# Nanobody mutations at the surface of a cyclin-dependent kinases regulatory subunit

Target, the cyclin-dependent kinases regulatory subunit from saccharomyceta: MSYSQPRPRELTPQEKERIFSFREKYYYSPRYSDDHYEYRHVALPRELLKLIPSDYFTENGTFKILTEEEWRGQLGITQSLGWAHYDCHAPEPHILLFRRAKN

Starting nanobody, numbered sequentially along the chain: EVQLQASGGGFVQPGGSLRLSCAASGAISDTGSMGWFRQAPGKEREFVSAIFVGFEGLHYYADSVKGRFTISRDNSKNTVYLQMNSLRAEDTATYYCAWGKFTSGGGEYYYWGQGTQVTVSS

Every structure and effect described here was computed by comparing predicted complexes, and none was measured.

## CDR3 and the target loop around Y28

The first variant, T103→N, changed a CDR3 residue whose backbone hydrogen-bonded to that of target Y28. The predicted effect was strongly negative, and no reliable binding pose emerged. Asparagine has the same backbone atoms, so threonine's branched side chain may have helped hold the loop in shape for pairing.

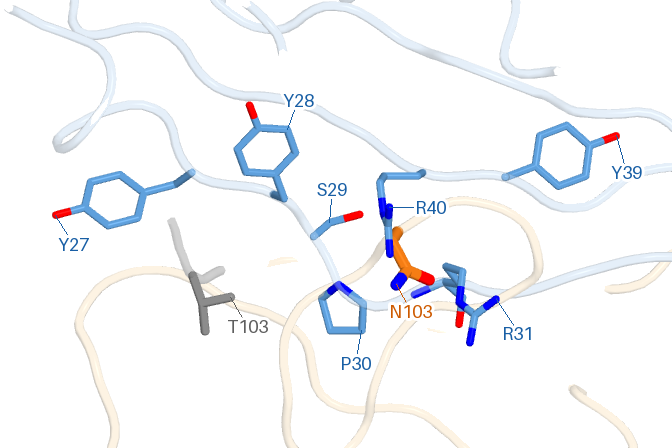
T103→N overlaid on the parent pose near target Y27–R31, with the old side chain gray, the new one orange and target residues blue. The close-ups each come from a single predicted structure, whose polar contacts are dashed; some don't hold up in repeat predictions, and the text doesn't count them.

In G107→E/Y109→F, the glycine had shared a backbone hydrogen bond with target Y28, and the tyrosine had rested on target P30. The pair had a large negative predicted effect and left the complex uncertain. Glutamate may have restricted a bend that glycine allowed, although the two mutations could not be separated.

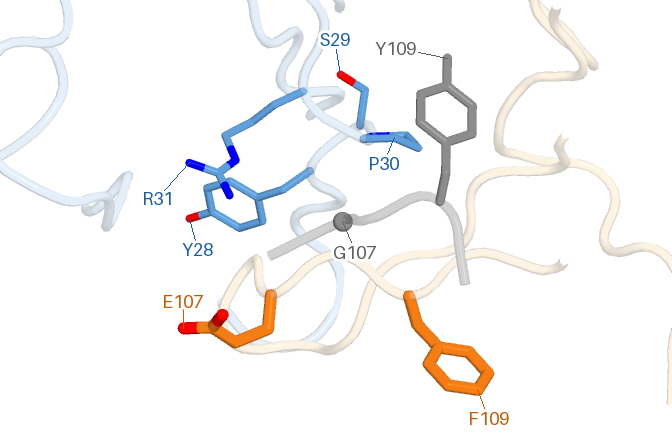
G107→E/Y109→F overlaid on the parent pose beside target Y28–R31.

K101→S/S104→H altered two CDR3 residues at the fringe of the interface, K101 grazing target Y28 and P30, and S104 grazing target E24 and Y26–Y28. The predicted effect was sharply negative, with no dependable pose. Such light contacts did not explain so large a loss.

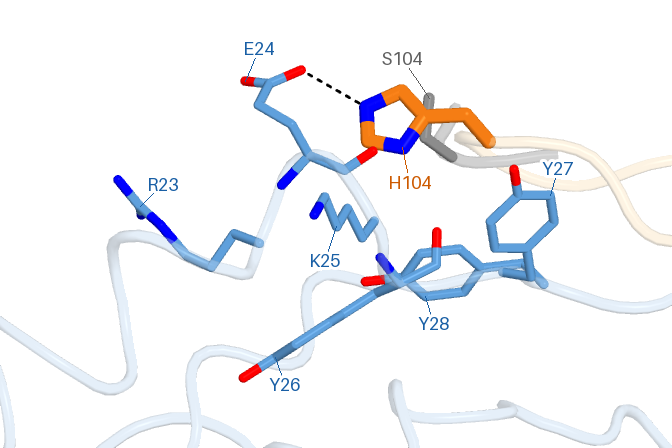
S104→H beside target R23–Y28.

## CDR2 near target H89, and the CDR3 rim

E56→L/S104→D combined another change at the lightly touching S104 with one in CDR2, where E56 had backbone hydrogen bonds to target H89 and E92. The effect was predicted to be strongly negative, and the nanobody could not be placed with confidence. Aspartate near target E24 might have been repelled, or leucine might have suited a polar site poorly.

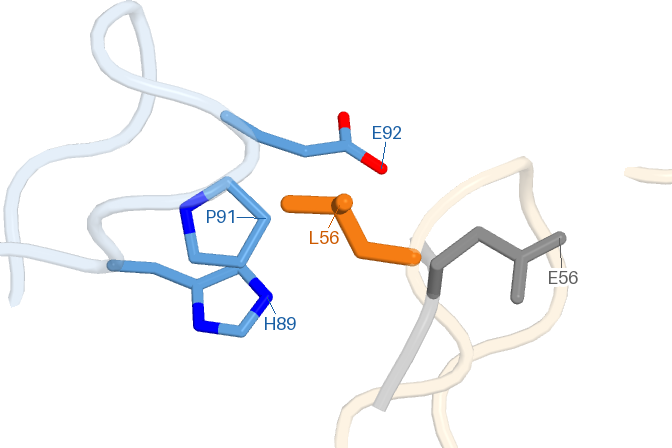
E56→L overlaid on the parent pose near target H89, P91 and E92.

G57→Q/E108→V replaced a CDR2 glycine that brushed target H89 and a CDR3 glutamate that formed a salt bridge with target R31. A large negative effect was predicted, without a trustworthy pose. Valine cannot pair with arginine's charge, which offered one explanation, but the lost glycine could also have mattered.

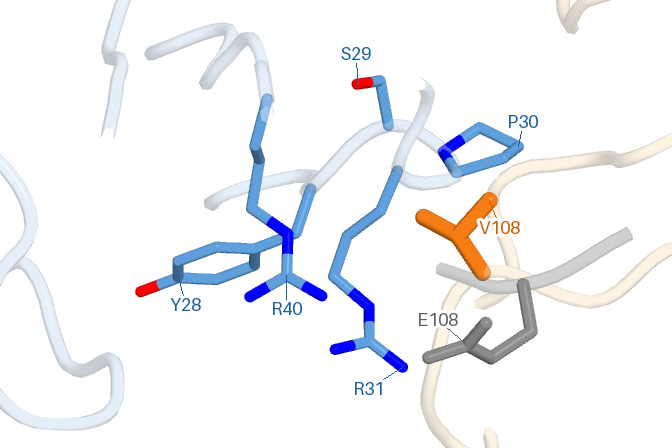
E108→V overlaid on the parent pose near target Y28–R31 and R40.

In L58→Y/S104→N, the CDR2 leucine had lain against target H89, while the serine had only skimmed the target. The predicted effect was positive, and this variant became the parent sequence. Y58 hydrogen-bonded to target H41 and packed against H41, H89, E92 and I95, whereas N104 only grazed target Y28 and T78. Binder E56 gained a salt bridge to target R46, and G107 a backbone bond to target R31. Binder F55 traded target E92 and I95 for Y27, and binder F52 left target Y32. A ring tipped with a hydroxyl plausibly suited this partly polar patch, though neither mutation was tested alone.

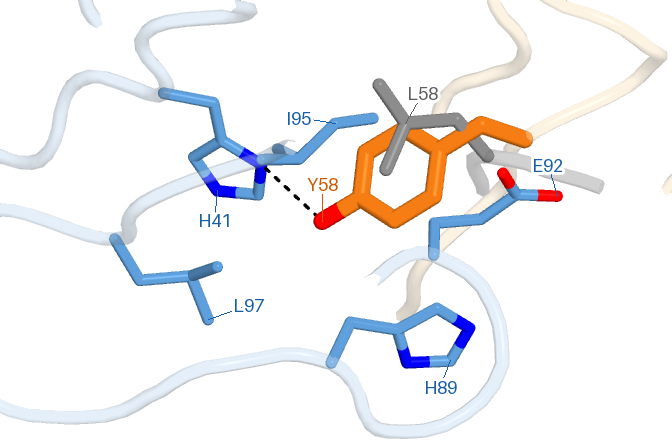
L58→Y among target H41, H89, E92, I95 and L97, with the old binder overlaid on the new pose.

N104→V then changed only the asparagine that grazed target Y28 and T78. Its predicted effect was heavily negative, and no reliable pose remained. Since serine and asparagine had both been accommodated, the position seemed to prefer a small polar side chain to a branched hydrophobic one.

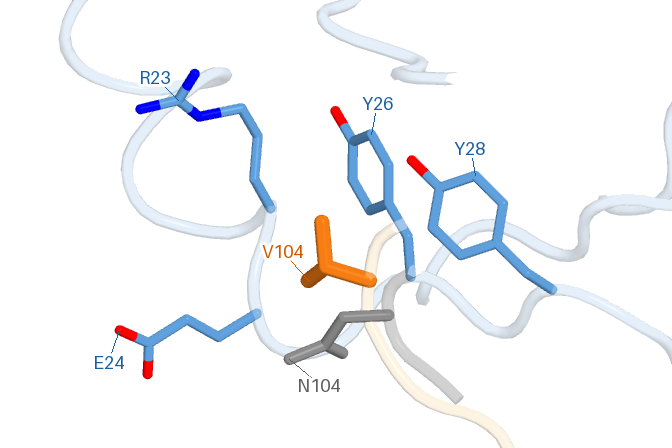
N104→V near target R23, E24, Y26 and Y28.

F55→S/Y109→R removed two aromatic rings, one from CDR2 against target Y27 and A43, the other from CDR3 against target P30. The prediction was a strongly negative effect and an unresolved complex. Lost hydrophobic packing at either site was a possible cause, as was a new positive charge near target R31.

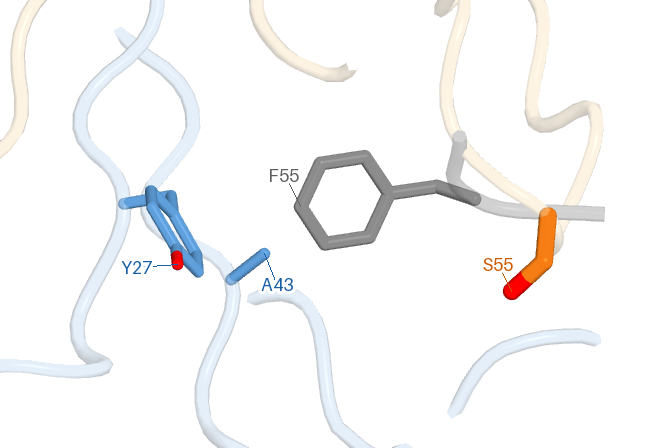
F55→S overlaid on the parent pose beside target Y27 and A43.

Y58→D exchanged the tyrosine that bonded to target H41 and also contacted H89, E92 and I95. On its own it had a large negative predicted effect, with no credible pose. Aspartate was probably too short to cover the patch, and it would have put a negative charge near target E92.

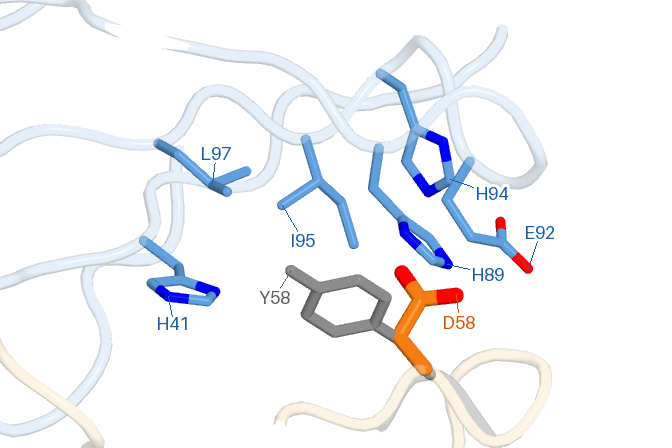
Y58→D overlaid on the parent pose among target H41, H89, E92 and I95.

## The surface from target Y27 to H41

T31→D/F102→V changed a CDR1 threonine that brushed target Y27 and a CDR3 phenylalanine that lay along target Y27–P30. The predicted effect was strongly negative, and the binding mode became uncertain. Valine would have covered much less of that stretch, though the aspartate may have contributed too.

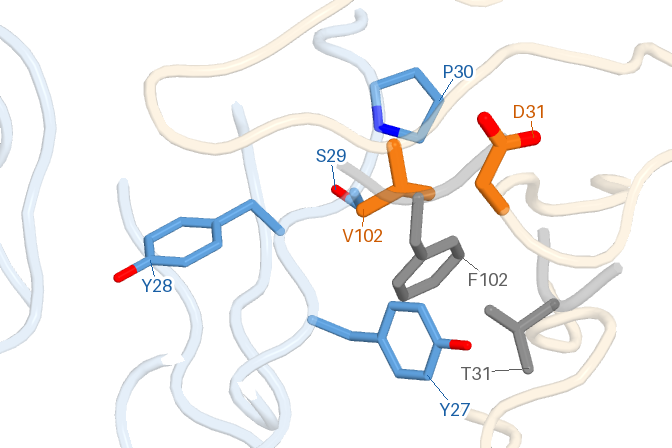
T31→D/F102→V beside target Y27–P30.

F102→W changed the same phenylalanine on target Y27–P30, this time alone. Here the predicted effect was positive, and the variant took over as the parent sequence. Tryptophan kept those contacts and reached target H41 and A43, which F102 had touched in the starting design but no longer did in the parent. Binder N104 gained hydrogen bonds to the backbone of target R23 and Y26. Binder S33, F52 and F55 lost their packing on target P30, S29 and Y27, respectively. The larger ring system probably bridged the target's loop and neighboring strand more fully.

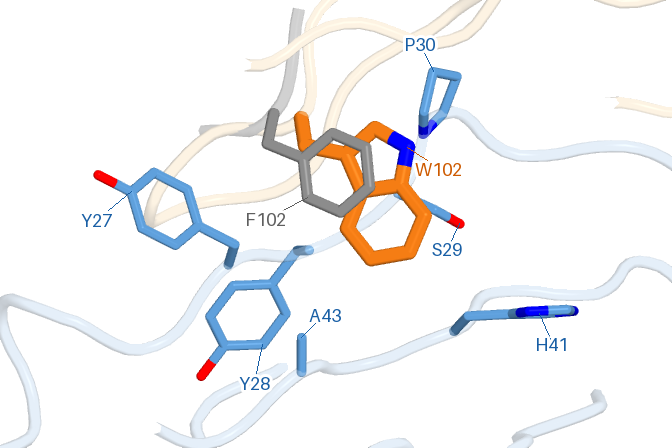
F102→W against target Y27–P30, H41 and A43.

Y58→M/G106→T replaced the tyrosine bonded to target H41, together with a CDR3 glycine that lightly touched target Y28, S29 and R40. Its effect was predicted to be sharply negative, with no dependable pose. Methionine lacks tyrosine's hydroxyl and flat ring, but the similarly nonpolar leucine had allowed a pose, so threonine may also have strained the loop.

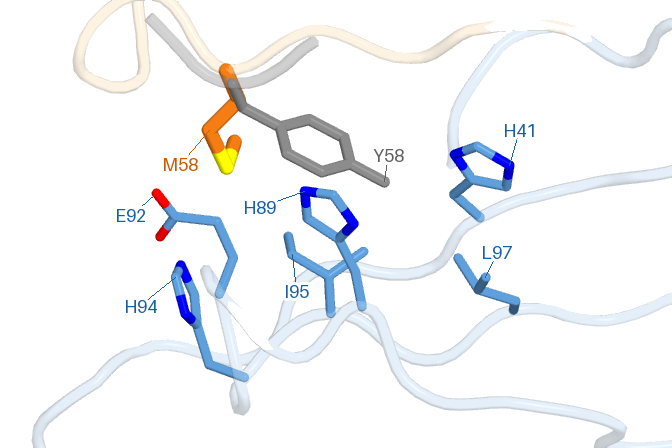
Y58→M among target H41, H89, E92 and I95.

## CDR3 and CDR1 along target R23–R31

In N104→R/G107→F, the asparagine had bonded to the backbone of target R23 and Y26 and packed against E24, while the glycine had paired with the backbone of target R31. A strongly negative effect was predicted, and no convincing complex formed. Either bulky replacement could have crowded a close approach to the target's main chain.

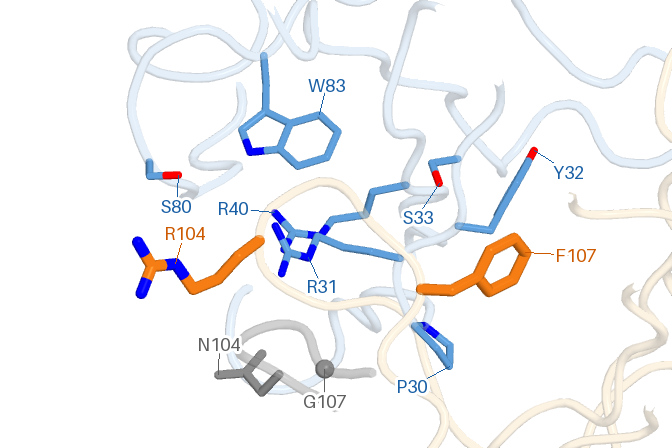
N104→R/G107→F overlaid on the parent pose near target P30–S33, R40, S80 and W83.

T31→R/Y109→F changed the threonine that skimmed target Y27 and the tyrosine resting on target P30. The predicted effect was positive, making this the new parent sequence. Binder R31 packed against target Y27, and F109 stayed on P30. Arginine's long, flat-ended side chain can lie along an aromatic ring, and packing on proline needs no hydroxyl, but the gain could not be assigned to either mutation. The result did suggest that G107→E had been the damaging partner of Y109→F earlier.

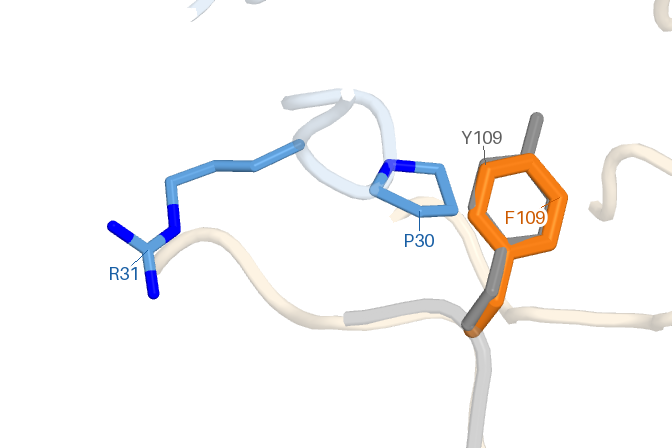
Y109→F beside target P30 and R31.

R31→H/G107→P replaced the binder arginine on target Y27 and the glycine paired with the backbone of target R31. The predicted effect was negative. The nanobody adopted a different pose, with H31 against target E24 and K25, and P107 making no lasting contact. Proline has no backbone NH to donate and restricts the chain, which may have disrupted the pairing, although histidine's part was unknown.

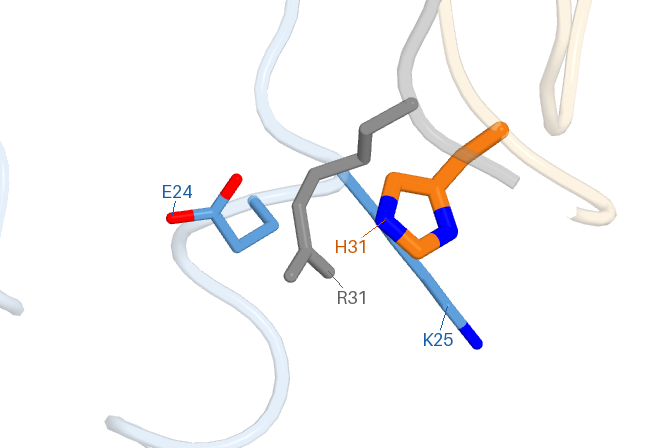
R31→H near target E24 and K25, with the old binder overlaid on the new pose.

K101→R changed a lysine that only grazed target Y28 and P30. The predicted effect was essentially neutral, and the parent sequence was retained. Arginine made the same faint contacts, so the two long, positive side chains appeared interchangeable.

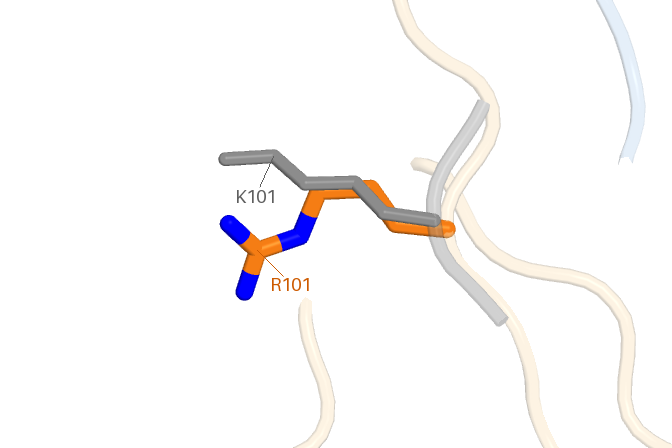
K101→R, with no target residue close enough to be drawn.

K101→V/T103→F altered that same lysine and the threonine whose backbone paired with target Y28. The predicted effect was strongly negative, leaving no reliable pose. Both replacements of T103 had now accompanied large losses, consistent with a role in shaping the loop, but so had both uncharged replacements of K101.

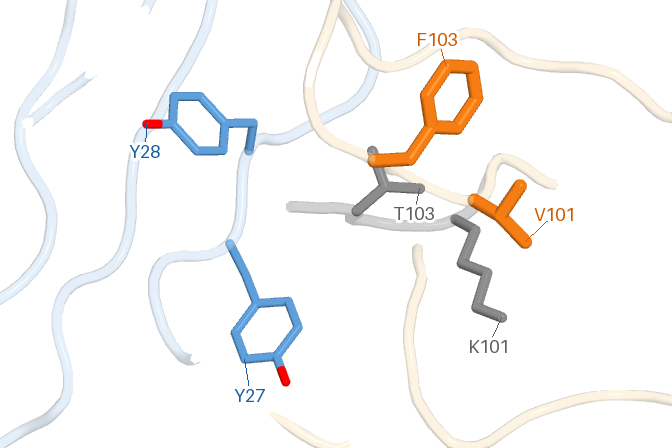
K101→V/T103→F overlaid on the parent pose beside target Y27 and Y28.

## What this target wants from a binder

The best design carried T31→R/L58→Y/F102→W/S104→N/Y109→F. Its interface was modelled with confidence, and its predicted effect relative to the start was strongly positive.

Final nanobody: EVQLQASGGGFVQPGGSLRLSCAASGAISDRGSMGWFRQAPGKEREFVSAIFVGFEGYHYYADSVKGRFTISRDNSKNTVYLQMNSLRAEDTATYYCAWGKWTNGGGEFYYWGQGTQVTVSS

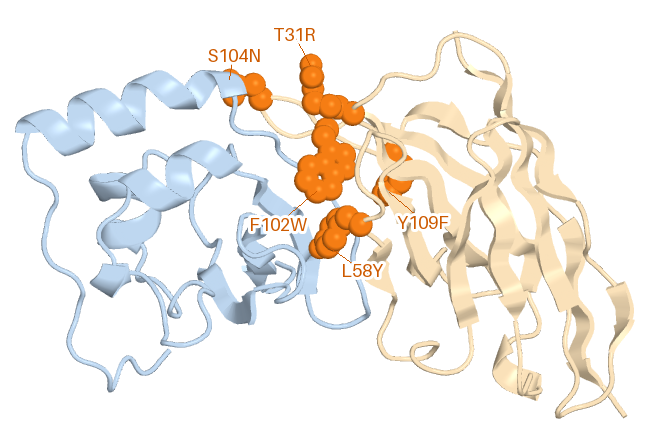
The final complex, with the target pale blue, the binder pale orange and side chains that differ from the start shown as orange spheres.

The predictions favored aromatic side chains at the center of the interface. Binder W102 spanned target Y27–P30, H41 and A43, and was the only gain traced to a single mutation. Y58 combined packing on target H89, E92 and I95 with a hydrogen bond to H41. F109 covered target P30, while framework F47 and Y60 met target Y32.

Around these, the predictions favored T103 and G107 for backbone pairing with target Y28 and R31, and a small, neutral, polar residue at 104, where asparagine reached the backbone of target R23 and Y26. Binder E56 and E108 paired with target R46 and R31, although E56 also lay near the like-charged target E92. Binder R31 rested on target Y27, and position 101 accepted lysine or arginine.

The clearest mutations to avoid, each predicted to be strongly negative alone, were Y58→D, T103→N and N104→V. Replacing CDR2 or CDR3 glycines, exchanging interface aromatics for nonaromatic residues, and removing the charge at 56, 101 or 108 also looked unfavorable, though that evidence came mostly from paired mutations.